Student: The target is the putative mRNA interferase YoeB from the FCB group: MEIFITDDAKEQFRYWKKSGNKKSIQKIDNLLESISNSPYKGIGHPKPLCDDYAGCWSRKIDGKNRIVYRVDETKGVIYIYSVLGHYQRRVE

The starting antibody Fv is: VH: QVQLQQSGSEMARPGASVKLPCKASGDNFNKRDYHWVKQRHGHGPEWIGNIRPGTGETNYAEKFKNKVTLTVDRSSRTVYMHLSRLTSEDSAVYYCTRDEIDPLLVYWGQGTSLTVSS VL: DILMTQTPLSLPVSLGDQASISCRSSQNILLKYLNFDLEWYLQRPGQSPKLLIYKISERASGVPDRFSGSGSGTDFTLKISRVEAEDLGIYYCFQNYVYPATFGGGTKLEIK

Predicted structure:
Amino acid sequence: MEIFITDDAKEQFRYWKKSGNKKSIQKIDNLLESISNSPYKGIGHPKPLCDDYAGCWSRKIDGKNRIVYRVDETKGVIYIYSVLGHYQRRVE
Amino acid sequence: QVQLQQSGSEMARPGASVKLPCKASGDNFNKRDYHWVKQRHGHGPEWIGNIRPGTGETNYAEKFKNKVTLTVDRSSRTVYMHLSRLTSEDSAVYYCTRDEIDPLLVYWGQGTSLTVSS
Amino acid sequence: DILMTQTPLSLPVSLGDQASISCRSSQNILLKYLNFDLEWYLQRPGQSPKLLIYKISERASGVPDRFSGSGSGTDFTLKISRVEAEDLGIYYCFQNYVYPATFGGGTKLEIK
């Protein structure tokens, strides 16, 4: 399935490059490949999100950071919204 | 239209400091990184570092951390490179560039030729 | 820091020849999805460098299709299918995989 990376996510990825954290850079790329091949299963503990992020999913980069993405099955495109920080999630 | 205006030539004595301006025009001044590149005659270019005008955040190659300071004047839309404790090794052309997120060095100034001599 | 090694240092050609320039990185810099990592620049005599290729193989705006980039992992190539006079100058590869970003040493394309 095709990956579309938003400008916000591209800017966040520049943070990782500036940090010099090669392991995280490679992990993010591996997670994006996993998302492309199997959006709902794979590495990084795929998790559906709710509330303000309803319709989105997450993958774990590390303890503090997640990839947030949305799958458009009709268009066959996955939108990557974030590769830095942690979404806020509340139990309803 | 993005344009980067640099001074053409600068002269300095060993041990002095110099401040090289890069005046920017066009959109996205606060939202893009401005990079500096050193090119000595007969040598390949070297990336010095960058600055984001909107936040003031800087990054430096280790070789330049104790030589170079990057600053910005947002009101005049001018990025400055400060070079300290000048030696003949600092004689070079210094380019100011701006990125477009994807490519890193898209827009180039004409370069400033710095000559450090006794 | 990532070392970028270019070969050859000088490439004499006749106009109309095919030219091929190599760049090798000291470590793998290939990313599949966020691949801003390798760029090519041309510096003509007396001018600032200009972006030719980014993302390994993508031509910048206004760059003729006789320029093509390719590569994987640590080995990258710029090809010019038919050299024209405006193509003469020094070519640099450049990595932006991690900071500090680094240039290759350059390849001078010149007339035999």
């Amino acid at each position: 399935m095709e990956i579309f990376i938003t400008d916000d996510a591209k800017e966040q990825f520049r943070y990782w490059k500036k940090s010099g954290n090669k392991k995280s850079i490679q992990k993010i790329d591996n997670l994006l490949e996993s998302i492309s091949n199997s959006p709902y299963k794979g590495i990084g503990h795929p998790k559906p999100l709710c509330d303000d992020y309803a319709g989105c999913w997450s993958r774990k980069i590390d303890g503090k950071n997640r990839i947030v993405y949305r799958v458009d099955e009709t268009k066959g495109v996955i939108y990557i919204y974030s590769v830095l920080g942690h979404y806020q999630r509340r139990v309803e | 239209q993005v344009q980067l205006q640099q001074s053409g030539s600068e002269m300095a004595r060993p041990g002095a400091s110099v401040k090289l301006p890069c005046k920017a025009s066009g959109d996205n001044f606060n939202k893009r990184d401005y990079h500096w590149v050193k090119q000595r005659h007969g040598h390949g270019p070297e990336w010095i570092g960058n600055i984001r005008p909107g936040t003031g955040e800087t990054n430096y190659a280790e070789k330049f951390k104790n030589k170079v300071t990057l600053t910005v004047d947002r009101s005049s839309r001018t990025v400055y490179m400060h070079l300290s404790r000048l030696t003949s090794e600092d004689s070079a052309v210094y380019y100011c560039t701006r990125d477009e997120i994807d490519p890193l060095l898209v827009y180039w100034g004409q370069g400033t030729s710095l000559t450090v001599s006794s | 820091d990532i070392l970028m090694t270019q070969t050859p240092l000088s490439l004499p050609v006749s106009l109309g020849d095919q030219a091929s320039i190599s760049c090798r990185s000291s470590q793998n810099i290939l990313l599949k999805y966020l691949n801003f990592d390798l760029e090519w620049y041309l510096q003509r005599p007396g001018q600032s460098p200009k972006l030719l290729i980014y993302k390994i193989s993508e031509r910048a705006s206004g760059v003729p299709d006789r320029f093509s980039g390719s590569g994987s992992g640590t080995d990258f190539t710029l090809k010019i299918s038919r050299v024209e006079a405006e193509d003469l100058g020094i070519y640099y590869c450049f990595q932006n995989y991690v900071y500090p970003a680094t240039f290759g040493g350059g390849t001078k394309l010149e007339i035999k």

Tutor: All structures and effects on binding here are a model's predictions, presumably reasonable guesses, and none is measured.

Student: Numbering sequentially along each chain, what does VH Asp99 to Ser do?

Tutor: Predicted affinity is about unchanged, so the starting design remains the parent. This CDR-H3 position loses its salt bridge to the target's Arg14, which appears dispensable.

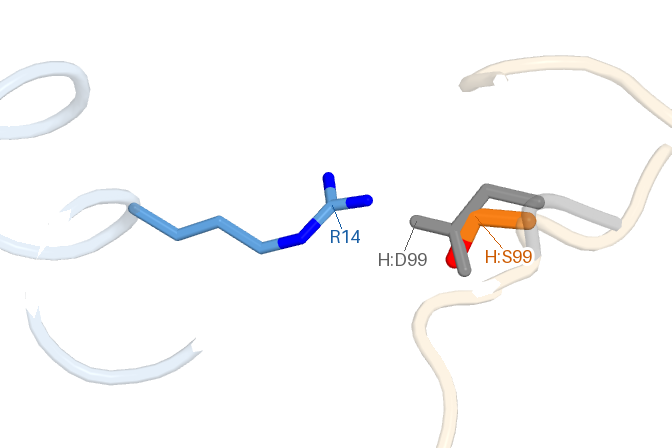
VH Asp99 to Ser beside Arg14, with the old side chain gray, the new one orange and target residues blue. Throughout, dashed lines are the polar contacts of just the one model drawn; the description keeps to bonds found in a majority of the models.

Student: What about VL Asn96 to Ile?

Tutor: Predicted binding holds level, and the parent stays. Both CDR-L3 residues make a backbone hydrogen bond to the target's Lys17, which probably explains the tolerance.

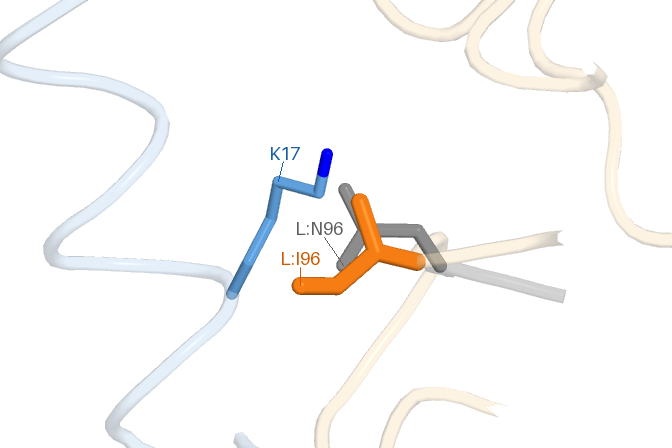
VL Asn96 to Ile, with target Lys17.

Student: And VL Tyr33 to Phe with VL Phe36 to Met?

Tutor: The pair makes little predicted difference and is dropped. In CDR-L1, VL Phe33 keeps tyrosine's packing against the target's Ile3, Leu32, Glu33 and Ser36 and its backbone bond to Asp29. VL Met36 gives up contact with target Lys10.

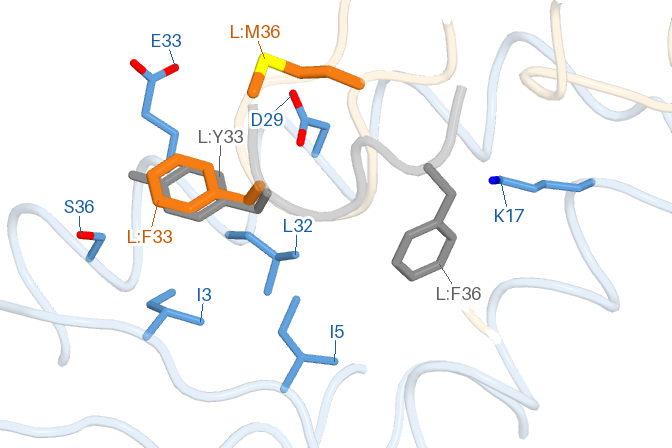
VL Tyr33 to Phe and Phe36 to Met, with target Ile3, Ile5, Lys17, Asp29, Leu32, Glu33 and Ser36.

Student: How does VL Asp37 to Asn fare?

Tutor: It is a better predicted binder and becomes the parent. In CDR-L1, a salt bridge to the target's Lys17 becomes a hydrogen bond, while VL Leu34 gains target Ile28 and VL Tyr97 gains target Lys22. A neutral amide may cost less to remove from water than a carboxylate.

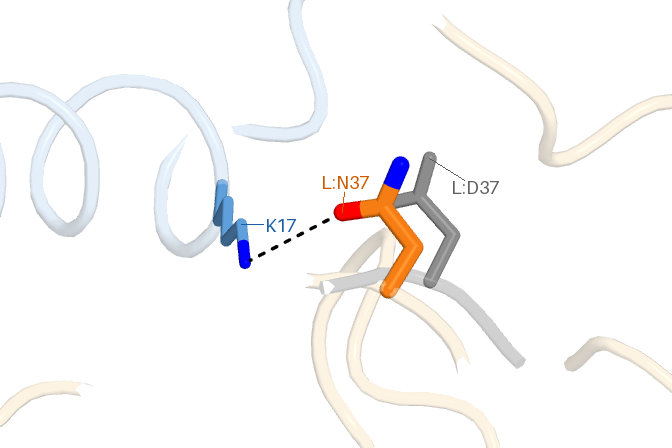
VL Asp37 to Asn, with target Lys17.

Student: What of VL Leu31 to Phe with VL Tyr97 to Asp?

Tutor: Predicted affinity decreases sharply, so both are discarded. The CDR-L1 leucine lies against the target's Phe13, Ile25 and Asp29; phenylalanine trades Phe13 for Gln26. In CDR-L3, aspartate loses tyrosine's packing on target Lys22 and Ile25. Either edit could be responsible.

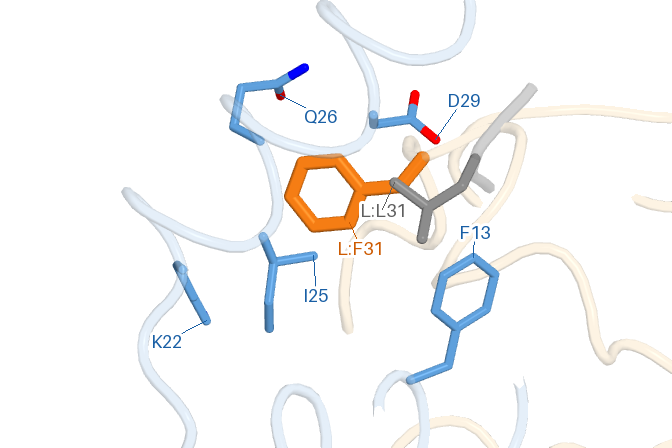
VL Leu31 to Phe, with target Phe13, Lys22, Ile25, Gln26 and Asp29.

Student: And VH His35 to Tyr with VL Leu31 to Ala?

Tutor: This variant is a poorer predicted binder and is set aside. VH Tyr35 only grazes the target's Arg14, where histidine had no lasting contact. Alanine keeps target Asp29 but misses Phe13 and Ile25, a plausible cause, though the edits aren't separated.

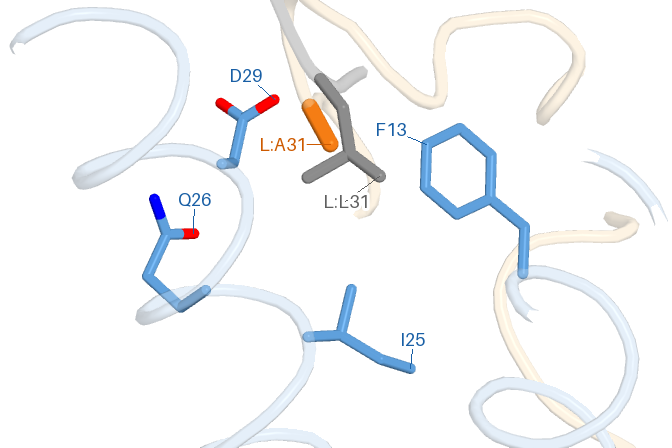
VL Leu31 to Ala, with target Phe13, Ile25, Gln26 and Asp29.

Student: Suppose VL Tyr33 goes to Phe and VL Asn37 to Gly?

Tutor: That is predicted to weaken binding, so the parent stands. Phenylalanine preserves most of tyrosine's contacts, while glycine loses the hydrogen bond to the target's Lys17. Glycine is the likelier cause, perhaps by loosening the loop.

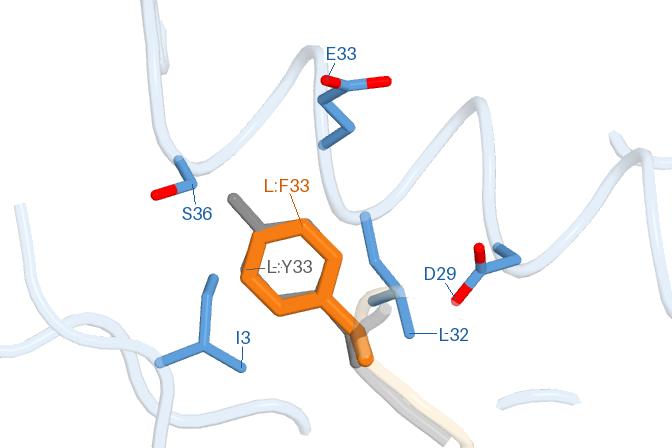
VL Tyr33 to Phe, with target Ile3, Asp29, Leu32, Glu33 and Ser36.

Student: What does VH Glu57 to Asp do?

Tutor: Predicted affinity hardly moves, and the edit isn't kept. The shorter CDR-H2 side chain loses a salt bridge to the target's Lys18. VL Asn37 also loses its bond to target Lys17, so neither contact seems essential.

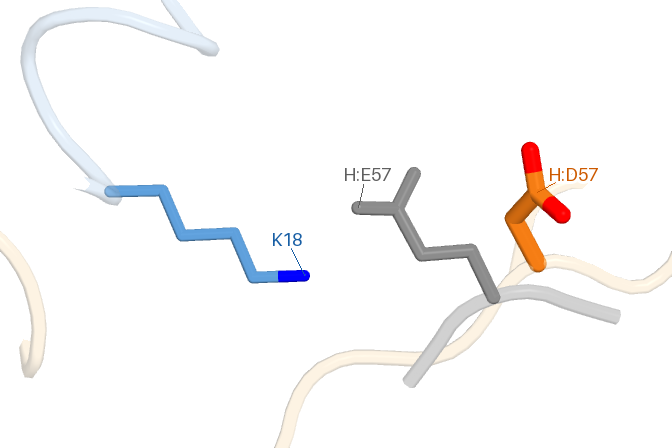
VH Glu57 to Asp, with target Lys18.

Student: How about VH His35 to Gly with VL Tyr97 to Arg?

Tutor: Predicted affinity decreases, and neither is retained. VH position 35 has no persistent target contact either way. Arginine keeps the target's Ile25 but loses Lys22, possibly through charge repulsion, although the glycine may also contribute.

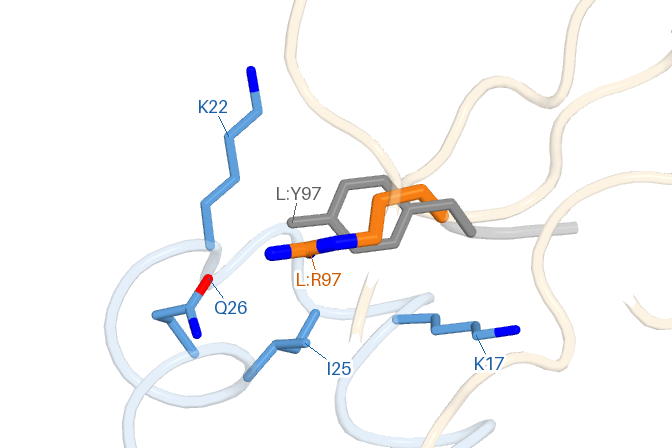
VL Tyr97 to Arg, with target Lys17, Lys22, Ile25 and Gln26.

Student: And VL Asn96 to Asp?

Tutor: It is a comparable predicted binder, leaving the parent in place. The backbone bond to the target's Lys17 persists and a salt bridge joins it, but VH Ile101 loses target Asp7, Glu11 and Arg14. These changes may cancel.

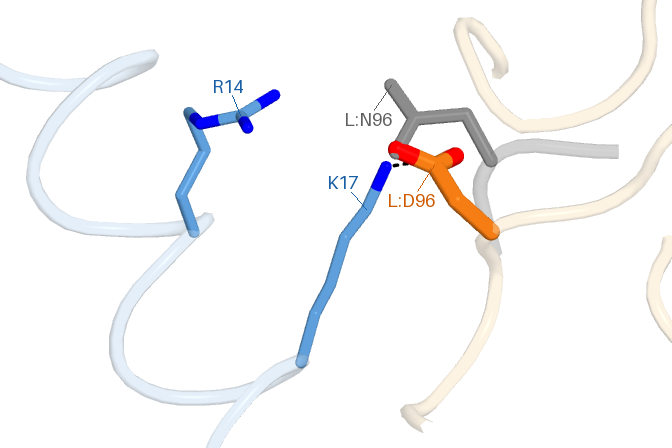
VL Asn96 to Asp, with target Arg14 and Lys17.

Student: What happens with VL Tyr97 to Gly?

Tutor: It is a much poorer predicted binder and is dropped. Packing on the target's Lys22 and Ile25 disappears, as does the bond between the backbones of VL Tyr99 and target Lys17. The ring probably both covers the helix and steadies CDR-L3.

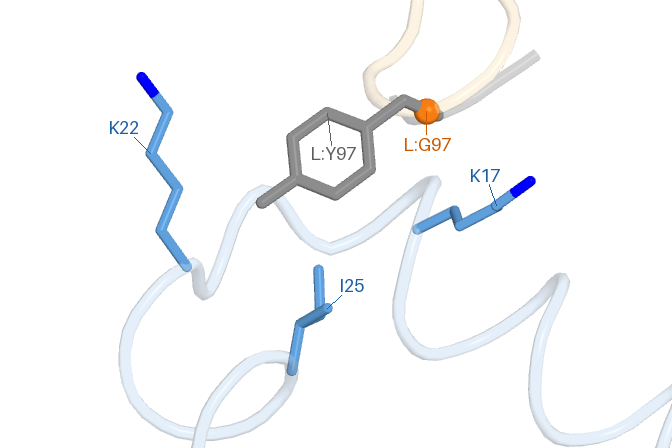
VL Tyr97 to Gly, with target Lys17, Lys22 and Ile25.

Student: And VL Leu31 to Tyr?

Tutor: This is predicted to weaken binding greatly, so leucine stays. Like phenylalanine, tyrosine trades the target's Phe13 for Gln26, and VL Leu34 loses target Ile5, Ile28 and Leu32. A ring seems too bulky here, displacing the loop from its hydrophobic patch.

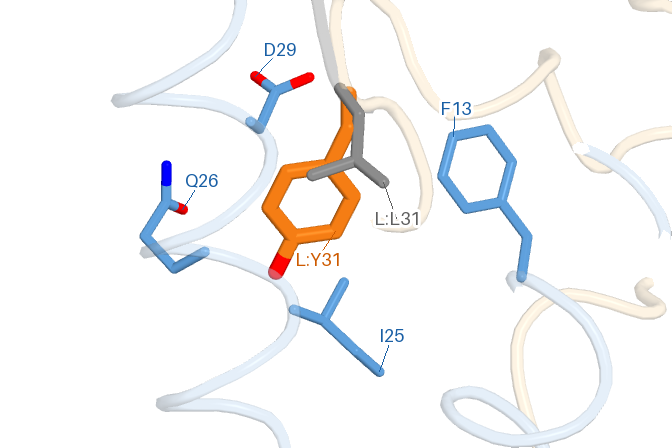
VL Leu31 to Tyr, with target Phe13, Ile25, Gln26 and Asp29.

Student: What about VL Tyr33 to Phe with VL Asn37 to Asp?

Tutor: Predicted affinity decreases, and the parent is retained. Phenylalanine again contacts much the same surface. Aspartate restores the salt bridge to the target's Lys17, while VL Leu34 loses target Ile28. That fits the earlier preference for asparagine, without clearing the phenylalanine.

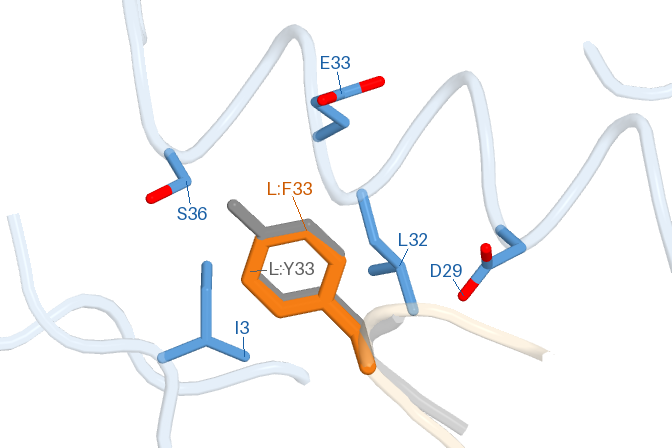
VL Tyr33 to Phe, with target Ile3, Asp29, Leu32, Glu33 and Ser36.

Student: And VH Ile101 to Tyr with VL Leu34 to Asn?

Tutor: Together they give a poorer predicted binder, which is discarded. In CDR-H3, tyrosine rests against the target's Arg14 but abandons Asp7, Lys10 and Glu11. Asparagine keeps target Ile5 and Phe13 but loses Ile28, Leu32 and a backbone bond to Asp29. An amide likely suits this greasy patch badly, though either edit could matter.

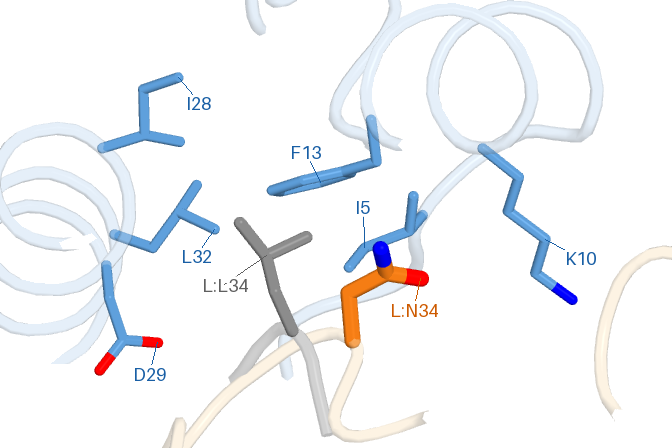
VL Leu34 to Asn, with target Ile5, Lys10, Phe13, Ile28, Asp29 and Leu32.

Student: How does VL Tyr97 to Lys do?

Tutor: It is predicted to weaken binding and isn't kept. Like arginine, lysine holds the target's Ile25 but loses Lys22. A long aliphatic stem seems to replace part of the ring's packing, which would explain a smaller loss than with glycine.

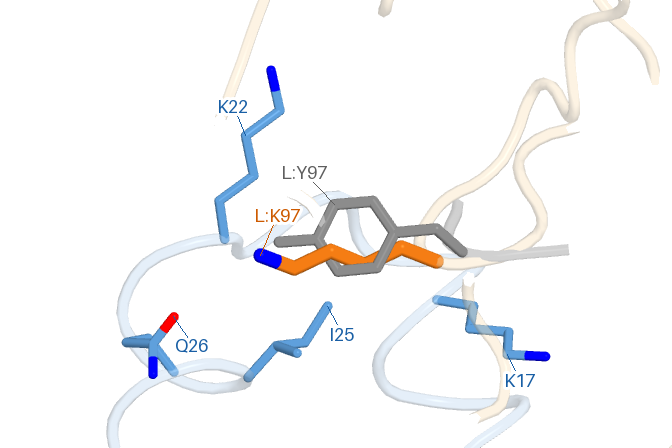
VL Tyr97 to Lys, with target Lys17, Lys22, Ile25 and Gln26.

Student: What of VL Phe36 to Asn?

Tutor: Predicted affinity increases, making this the new parent. Packing on the target's Ile5 and Lys10 gives way to a backbone hydrogen bond with Lys17. VL Leu34 picks up target Lys10 but loses Ile28 and its bond to Asp29. The loop may settle better, but these mixed changes don't clearly explain the gain.

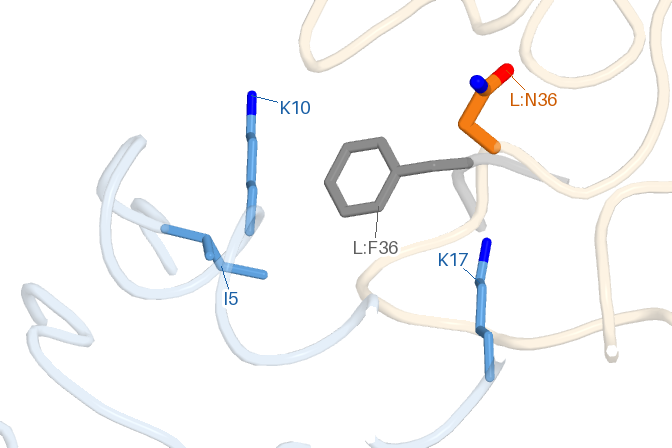
VL Phe36 to Asn, with target Ile5, Lys10 and Lys17.

Student: And VH Asp33 to Trp with VL Ala101 to Val?

Tutor: The pair is predicted to strengthen binding and is carried forward. In CDR-H1, salt bridges to the target's Arg14 and Lys18 give way to packing on Arg14 and a hydrogen bond to Glu11. An indole can lie against arginine while donating such a bond. VL position 101 has no stable target contact before or after, but valine could help indirectly, so the credit remains unassigned.

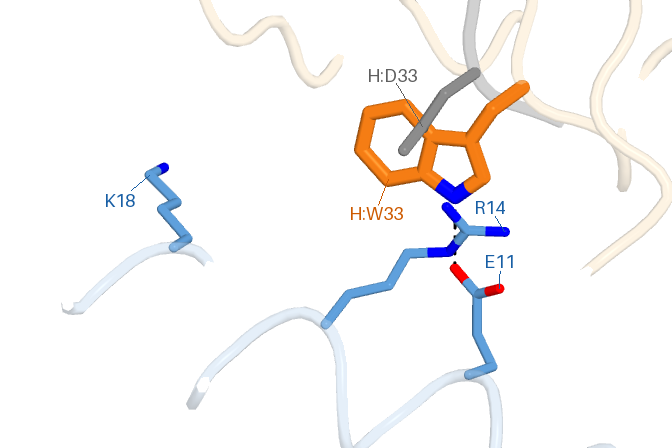
VH Asp33 to Trp, with target Glu11, Arg14 and Lys18.

Student: Which design is best overall?

Tutor: That last variant, a far better predicted binder than the start, with a confidently modelled interface. It carries VH Asp33 to Trp and VL Phe36 to Asn, Asp37 to Asn and Ala101 to Val: VH: QVQLQQSGSEMARPGASVKLPCKASGDNFNKRWYHWVKQRHGHGPEWIGNIRPGTGETNYAEKFKNKVTLTVDRSSRTVYMHLSRLTSEDSAVYYCTRDEIDPLLVYWGQGTSLTVSS VL: DILMTQTPLSLPVSLGDQASISCRSSQNILLKYLNNNLEWYLQRPGQSPKLLIYKISERASGVPDRFSGSGSGTDFTLKISRVEAEDLGIYYCFQNYVYPVTFGGGTKLEIK

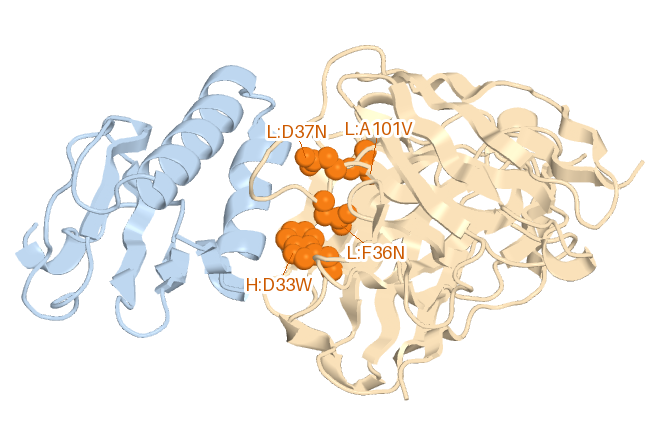
The final complex, with the target pale blue, the binder pale orange and side chains that differ from the start as orange spheres.

Student: So what does this target want from a binder?

Tutor: The predictions favor close-fitting hydrophobic side chains from VL. They favor leucine at VL 31 against the target's Phe13 and Ile25, and tyrosine at VL 97 against its Lys22 and Ile25. VL Leu34 and an aromatic ring at VL 33 cover target Ile3, Ile5, Phe13 and Leu32, though neither position is tested alone.

Near the target's Lys17, they favor neutral asparagines at VL 36 and 37, although VL Asn36 has no lasting target contact in the final model. Against target Glu11 and Arg14, they favor VH Trp33, at least alongside VL Val101.

They argue against rings and probably alanine at VL 31, and against glycine or charges at VL 97. Although this face is rich in lysine and arginine, adding salt bridges to it brings no predicted gain in these variants.